Interviewer: This site on a BrnT family toxin mixes acidic side chains with exposed hydrophobic ones, so a binder has to cover greasy surface without stranding charges away from water.

The target sequence is: MKIKRFDWDNTNIEHIARHNVTPDEAEEAFIDALFRKGRDRRLLVYGVTDAGRYLLVVVILKPDGVARVITARDMSRSERRYYLREKGVW

The starting nanobody is: EVQLVESGGGLVQPGGSLRLSCAASGFSFEDYSMSWVRQAPGKGLEWIGRISFLGNTKYNPSLQSLVTISRDNSKNTLYLQMNSLRAEDTATYYCARFRPLRKAFDYWGQGTTVTVSS

Modelled complex:
């Protein structure tokens, strides 16, 4: 999957700020991402930021490689264990 | 096989400018964040900055006024522009691919040496 651009505006920036997540952090999570299908055409992105923060990022994929971030937050403990197991990290 | 090859190093006078290149092969360069790191003689590694797969940059705060990182995905090439060079910028400069999950650089170039001397 190729993401060419993120669709940011004040609405989604402010929404993820409630979880202390910046746009840069949400984008960083895509480097080592584990992708899963979510409800309502959402894509679940489990990833880790450059600083080592474990995030769940939820996006809607738009045409032409555009991703719109719906929400982003820290993974729960169980989500982090799931992510690490699926990535083959002991 | 992943390869990263730096070039553009050499001798430069204080106050001068230099652009380093890093040619990447063996992987989908456009899908990765890339970093520059340097090592002065007898010193440890110093992170310079990184450019994300989408072109967003972050820099070591102590260097941010002196350096610019860019990339050209059509040429699989990473660049480091350095300005107002000082003797303390004498170092071997490396490009590297960072993996957030491992908190490590998994591939490095062999480096290109920059000497700043009058």
């Amino acid at each position: 999957m190729k993401i060419k651009r993120f669709d940011w505006d004040n609405t989604n920036i402010e929404h993820i700020a409630r979880h202390n997540v910046t746009p840069d952090e949400a984008e960083e999570a895509f480097i080592d991402a584990l992708f899963r299908k979510g409800r309502d055409r959402r894509l679940l992105v489990y990833g880790v930021t450059d600083a080592g923060r474990y995030l769940l990022v939820v996006v809607i994929l738009k045409p032409d490689g555009v991703a719109r971030v719906i929400t982003a937050r820290d993974m729960s403990r169980s989500e982090r264990r799931y992510y690490l197991r699926e990535k083959g990290v002991w | 096989e992943v390869q990263l090859v730096e070039s553009g190093g050499g001798l430069v006078q204080p106050g001068g400018s230099l652009r380093l290149s890093c040619a990447a092969s063996g992987f989908s360069f456009e899908d990765y964040s890339m970093s520059w790191v340097r090592q002065a003689p007898g010193k440890g590694l110093e992170w310079i900055g990184r450019i994300s797969f989408l072109g967003n940059t972050k820099y070591n705060p102590s260097l941010q006024s002196l350096v610019t990182i860019s990339r050209d995905n059509s040429k699989n090439t990473l660049y480091l522009q350095m300005n107002s060079l000082r003797a303390e910028d004498t170092a071997t400069y490396y490009c590297a691919r960072f993996r957030p999950l491992r908190k490590a650089f998994d591939y490095w170039g062999q480096g290109t040496t920059v000497t700043v001397s009058s």

How do the two meet?

Designer: The nanobody's CDR1 lies by target K2. CDR2 spans the target's hydrophobic F6, F30 and I31 and its acidic D24, E27 and E28, while CDR3 reaches from target D50 across to Y83 and V89. Numbering is sequential along each chain and follows no antibody scheme. All structures and binding outcomes here are computed, and none is measured.

Interviewer: With the starting design as the current lead, what does S33G in CDR1 do?

Designer: It is predicted to be deleterious. Binder S33 only grazes target I31, yet the mutant has no reliably modelled pose. So slight a contact does not explain the result, though glycine may loosen the loop.

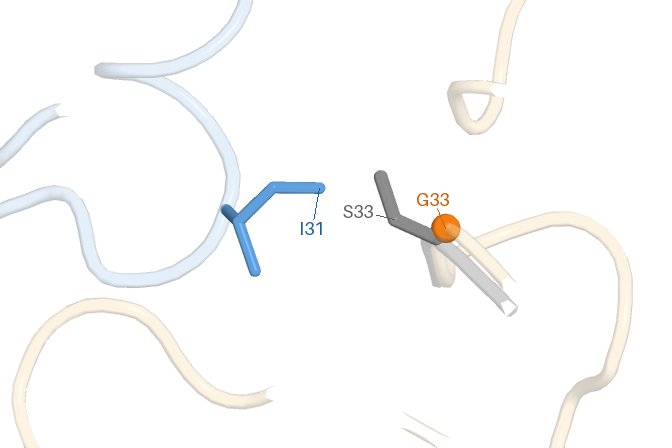
Close-up of S33G near target I31, with the old side chain in gray, the new one in orange and target residues in blue. Throughout, dashed lines are the polar contacts of just the one model drawn; the text goes by what most predictions agree on, which may be fewer bonds.

Interviewer: What about L54T in CDR2 together with F98Y in CDR3?

Designer: The pair is predicted to be beneficial, and this mutant becomes the current lead. Binder L54 rests against target K4 and F6; threonine keeps F6 and adds a hydrogen bond to target E27. Tyrosine preserves the ring's packing against target D50 and hydrogen-bonds to its backbone. Binder R50 also gains a salt bridge to target D24, and binder F53 reaches target F6. Both new hydroxyls plausibly help, but neither substitution can be credited alone.

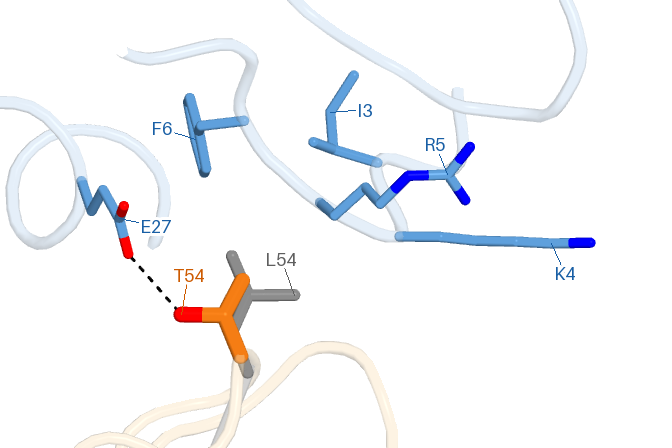
L54T beside target I3, K4, R5, F6 and E27.

Interviewer: Carrying those two forward, how does L101F in CDR3 fare?

Designer: The prediction is deleterious. Phenylalanine keeps leucine's backbone hydrogen bond to target D32 and its packing with D32, Y83 and K87, but loses target V48 and V89. Binder P100 also parts from target T49. The flat ring probably fits this space less well than a branched chain.

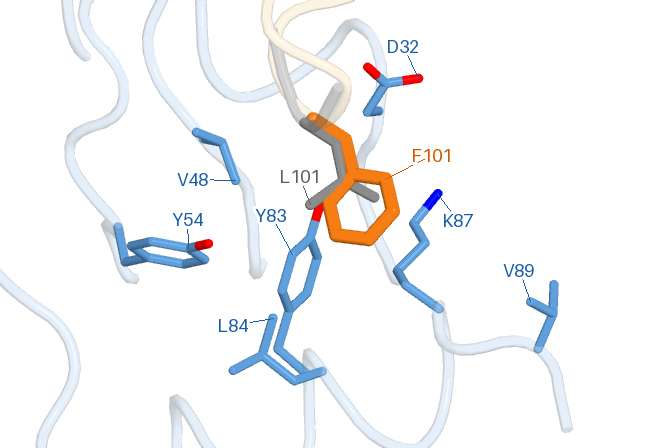
L101F among target D32, V48, Y83, K87 and V89.

Interviewer: And S33Y with N56K in CDR2?

Designer: That mutant is predicted to be strongly deleterious. Tyrosine packs against target I31, and lysine replaces a hydrogen bond to target E27 with salt bridges to D24 and E27. However, binder R50 and K58 lose their bridges to D24, and binder T54 loses its bond to E27. The lysine may compete for acids that already have partners, although the bulky tyrosine could also be responsible.

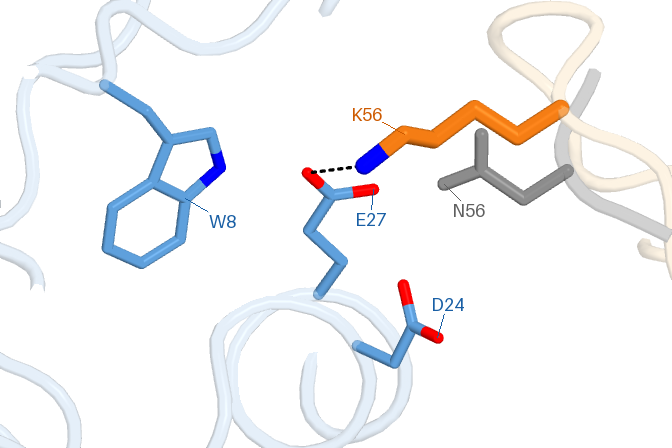
N56K with target W8, D24 and E27.

Interviewer: Suppose S33D comes with K58I in CDR2?

Designer: Strongly deleterious, by the prediction. In the current lead, binder K58 forms salt bridges with target D24 and E28, which isoleucine cannot make, while aspartate at 33 would bring a charge near target I31. The mutant cannot be placed with confidence, so either explanation is an inference.

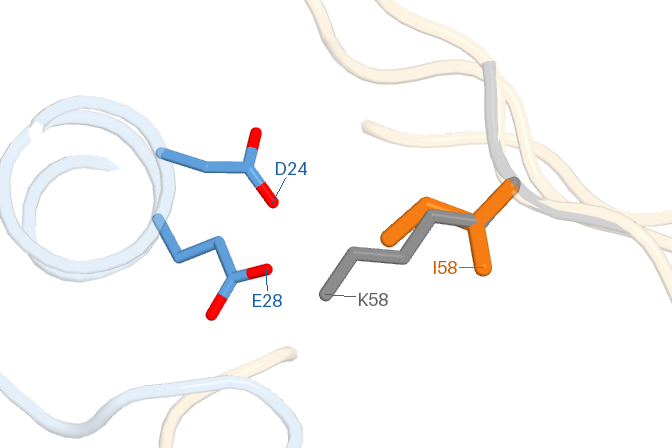
K58I laid onto the earlier design's pose, near target D24 and E28.

Interviewer: What happens with R50E alone, also in CDR2?

Designer: This substitution is predicted to be highly deleterious. Binder R50 pairs with target D24, E28 and D50, and with glutamate there no dependable pose emerges. Reversing the charge likely turns attraction to that acidic cluster into repulsion.

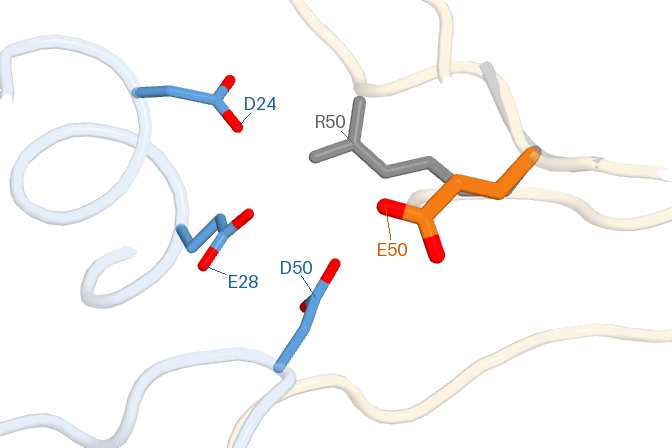
R50E overlaid on the earlier design's pose, with target D24, E28 and D50.

Interviewer: How about D31S in CDR1 plus S52T in CDR2?

Designer: Together they are predicted to be deleterious. Binder D31 has a salt bridge to target K2, whereas serine merely brushes target M1 and I31. Binder position 52 goes from no stable contact to skimming target E27. Binder F53 picks up target I3, but binder R50 loses target D24. The lost charge pairs seem to outweigh the added packing.

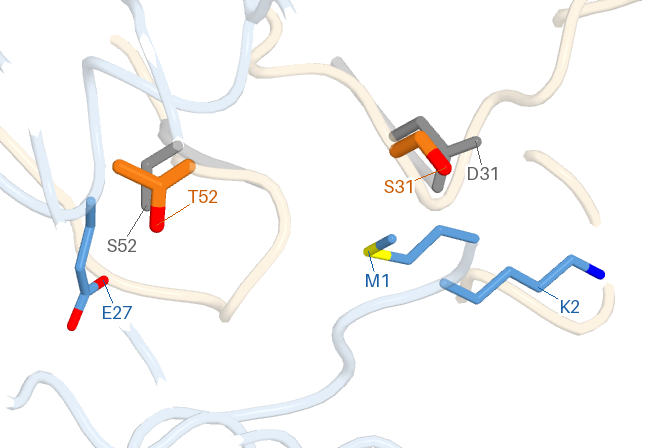
D31S and S52T alongside target M1, K2 and E27.

Interviewer: In CDR3, what comes of Y98K with R99K?

Designer: A strongly deleterious effect is predicted, and the binding geometry becomes uncertain. Binder Y98 lies against target D50 and bonds to its backbone, while binder R99 pairs with target D32. Lysine keeps the charge at 99 but removes the ring at 98, suggesting that positive charge alone is not enough beside these acids.

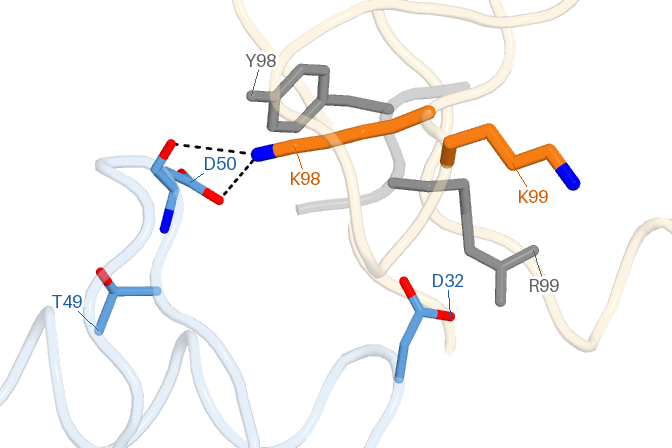
Y98K and R99K near target D32, T49 and D50.

Interviewer: And Y98D with R102H in the same loop?

Designer: This too is predicted to be strongly deleterious, without a trustworthy pose. Aspartate would replace the ring against target D50 with a like charge. Binder R102 only grazes target V89, so position 98 is the likelier cause, but the two are not separated.

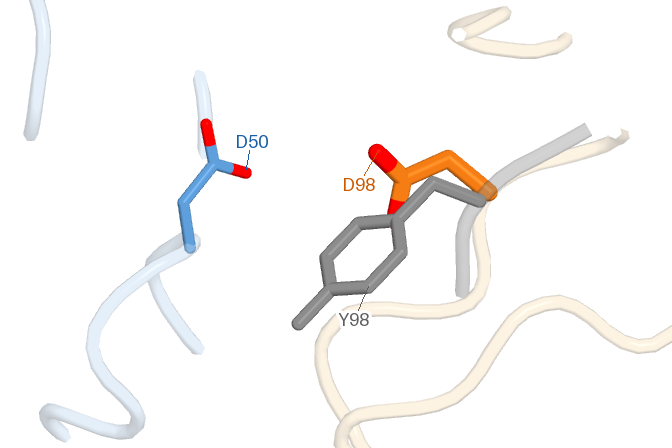
Y98D next to target D50.

Interviewer: What if D31Y and R99Y are combined?

Designer: The combination is predicted to be severely deleterious. Binder D31 and R99 form salt bridges to target K2 and D32 respectively, and neutral tyrosines can reproduce neither. That loss is a plausible cause, though the mutant's own contacts are unresolved.

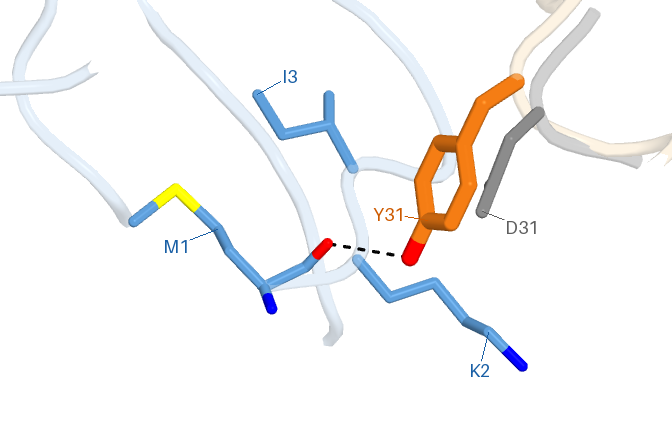
D31Y beside target M1, K2 and I3.

Interviewer: How does F53V in CDR2 do alongside R102F?

Designer: It comes out as strongly deleterious in the prediction, with no settled pose. Binder F53 covers target F6, F30 and I31, and valine is probably too short to span them. Replacing binder R102, at the margin by target V89, may contribute too.

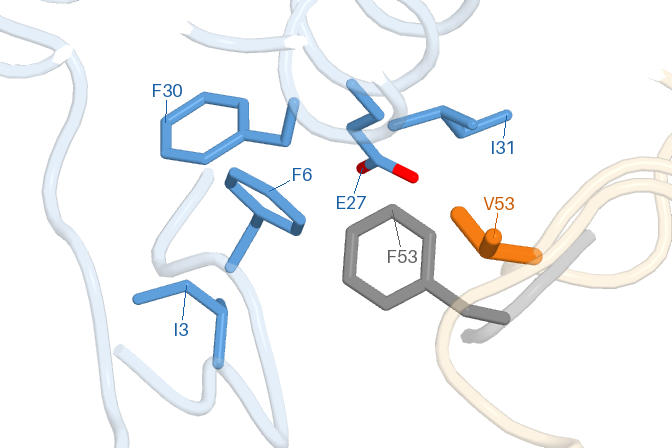
F53V with target I3, F6, E27, F30 and I31.

Interviewer: What does K103Q in CDR3 do?

Designer: It is predicted to be beneficial and joins L54T and F98Y in the current lead. Lysine hardly reaches target G52. Glutamine packs against it and hydrogen-bonds to the backbone of target T49 and D50, while binder F53 gains target I3. A neutral amide can both donate and accept hydrogen bonds, which may suit this exposed backbone better than lysine's charged tip.

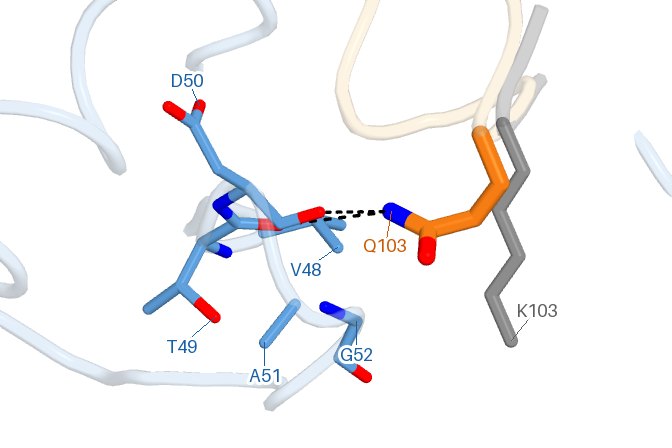
K103Q near target V48, T49, D50, A51 and G52.

Interviewer: On that background, what about P100Y in CDR3?

Designer: The predicted effect is strongly deleterious. Binder P100 nestles against target I31, V48 and T49, and the tyrosine mutant has no reliable placement. Proline's compact ring probably fits the space and holds the loop's shape in a way tyrosine cannot.

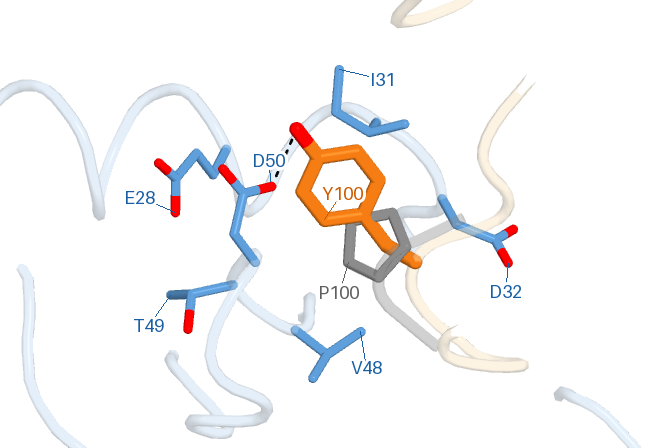
P100Y among target E28, I31, D32, V48, T49 and D50.

Interviewer: And S28F in CDR1?

Designer: It is predicted to be about neutral, so the current lead stays. Serine and phenylalanine both just skim target K2, and the larger side chain apparently finds nothing more to hold at this edge.

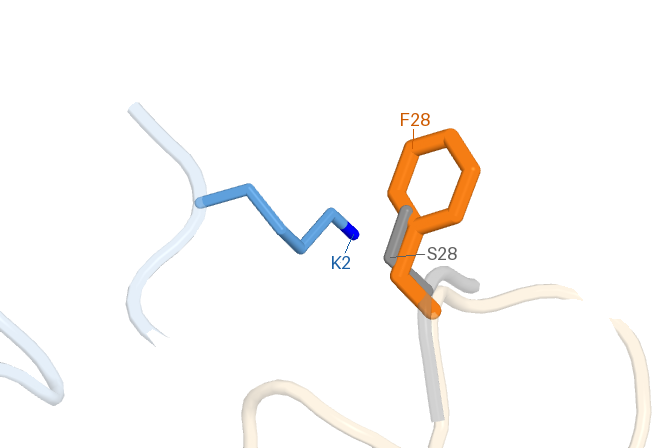
S28F beside target K2.

Interviewer: What is the result of F53K?

Designer: Lysine there is predicted to be highly deleterious. Binder F53 now lies against target I3, F6, F30 and I31, and the mutant yields no convincing pose. Burying a charge on that patch is likely costly. Taken with the valine mutant, this suggests a need for both size and hydrophobicity.

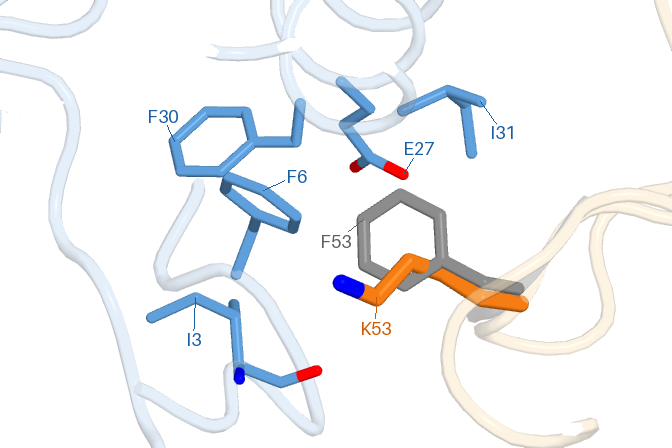
F53K laid onto the earlier design's pose, with target I3, F6, E27, F30 and I31.

Interviewer: How do S28T and M34I behave together in CDR1?

Designer: They are predicted to be roughly neutral and are not carried forward. Threonine gives up serine's faint contact with target K2, and neither residue at binder position 34 steadily touches the target, so little changes at the interface.

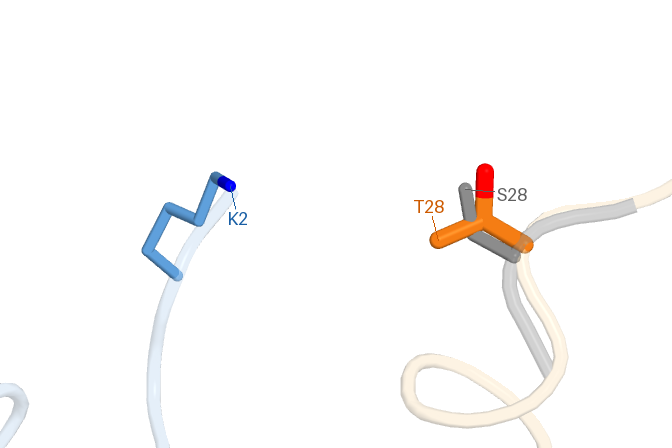
S28T near target K2.

Interviewer: What about Y98R by itself?

Designer: It is predicted to be strongly deleterious. Tyrosine's packing and backbone hydrogen bond at target D50 give way to an uncertain pose. Arginine might seem a natural partner for aspartate, but the fit appears to depend on an aromatic ring, consistent with the mutants carrying lysine or aspartate here.

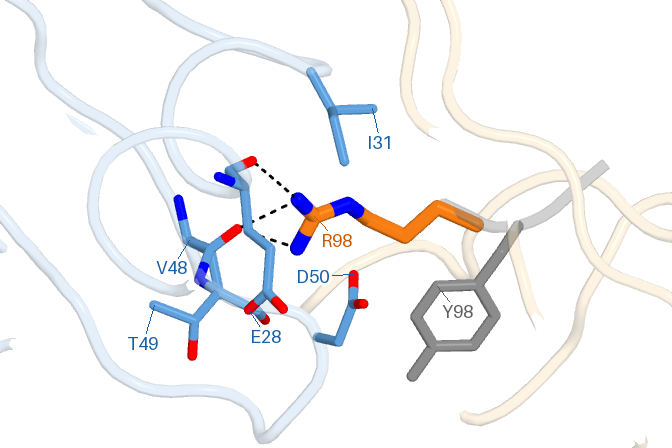
Y98R with target E28, I31, V48, T49 and D50.

Interviewer: Which design ranks highest overall?

Designer: The one carrying L54T, F98Y and K103Q. Together they are predicted to be strongly beneficial relative to the start, and the interface is modelled with confidence.

Its sequence is: EVQLVESGGGLVQPGGSLRLSCAASGFSFEDYSMSWVRQAPGKGLEWIGRISFTGNTKYNPSLQSLVTISRDNSKNTLYLQMNSLRAEDTATYYCARYRPLRQAFDYWGQGTTVTVSS

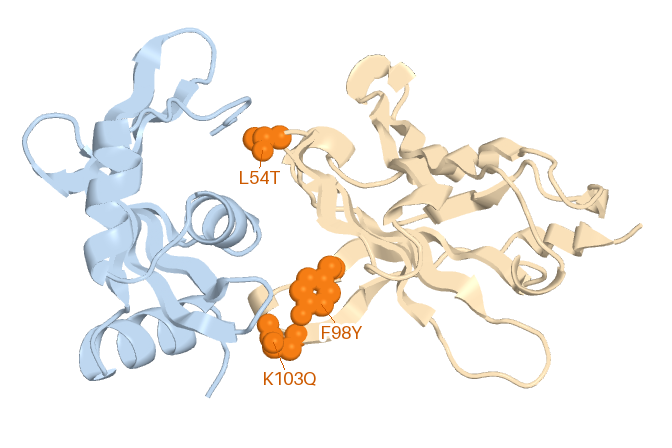
The whole final complex, with the target pale blue, the binder pale orange and the side chains that differ from the start as orange spheres.

Interviewer: So what does this target want from a binder?

Designer: The predictions favor a close hydrophobic fit surrounded by well-placed charges. On the binder, that means a large nonpolar ring at 53 for the target's I3, F6, F30 and I31 patch, a compact proline at 100, and leucine over phenylalanine at 101. Binder R50 and K58 supply positive charge to target D24 and E28, binder R99 meets target D32, and the acidic binder E30 and D31 meet target K2. Among those charges, only R50 is varied alone.

They also favor neutral hydrogen-bonding groups: binder T54 and N56 toward target E27, and binder Y98 and Q103 toward the backbone around target D50. Binder position 28 appears tolerant. The predictions argue against an acid at binder position 50, a charge at 53 or 98, a bulky ring at 100 and glycine at 33, and they suggest avoiding new contacts that come at the expense of existing salt bridges.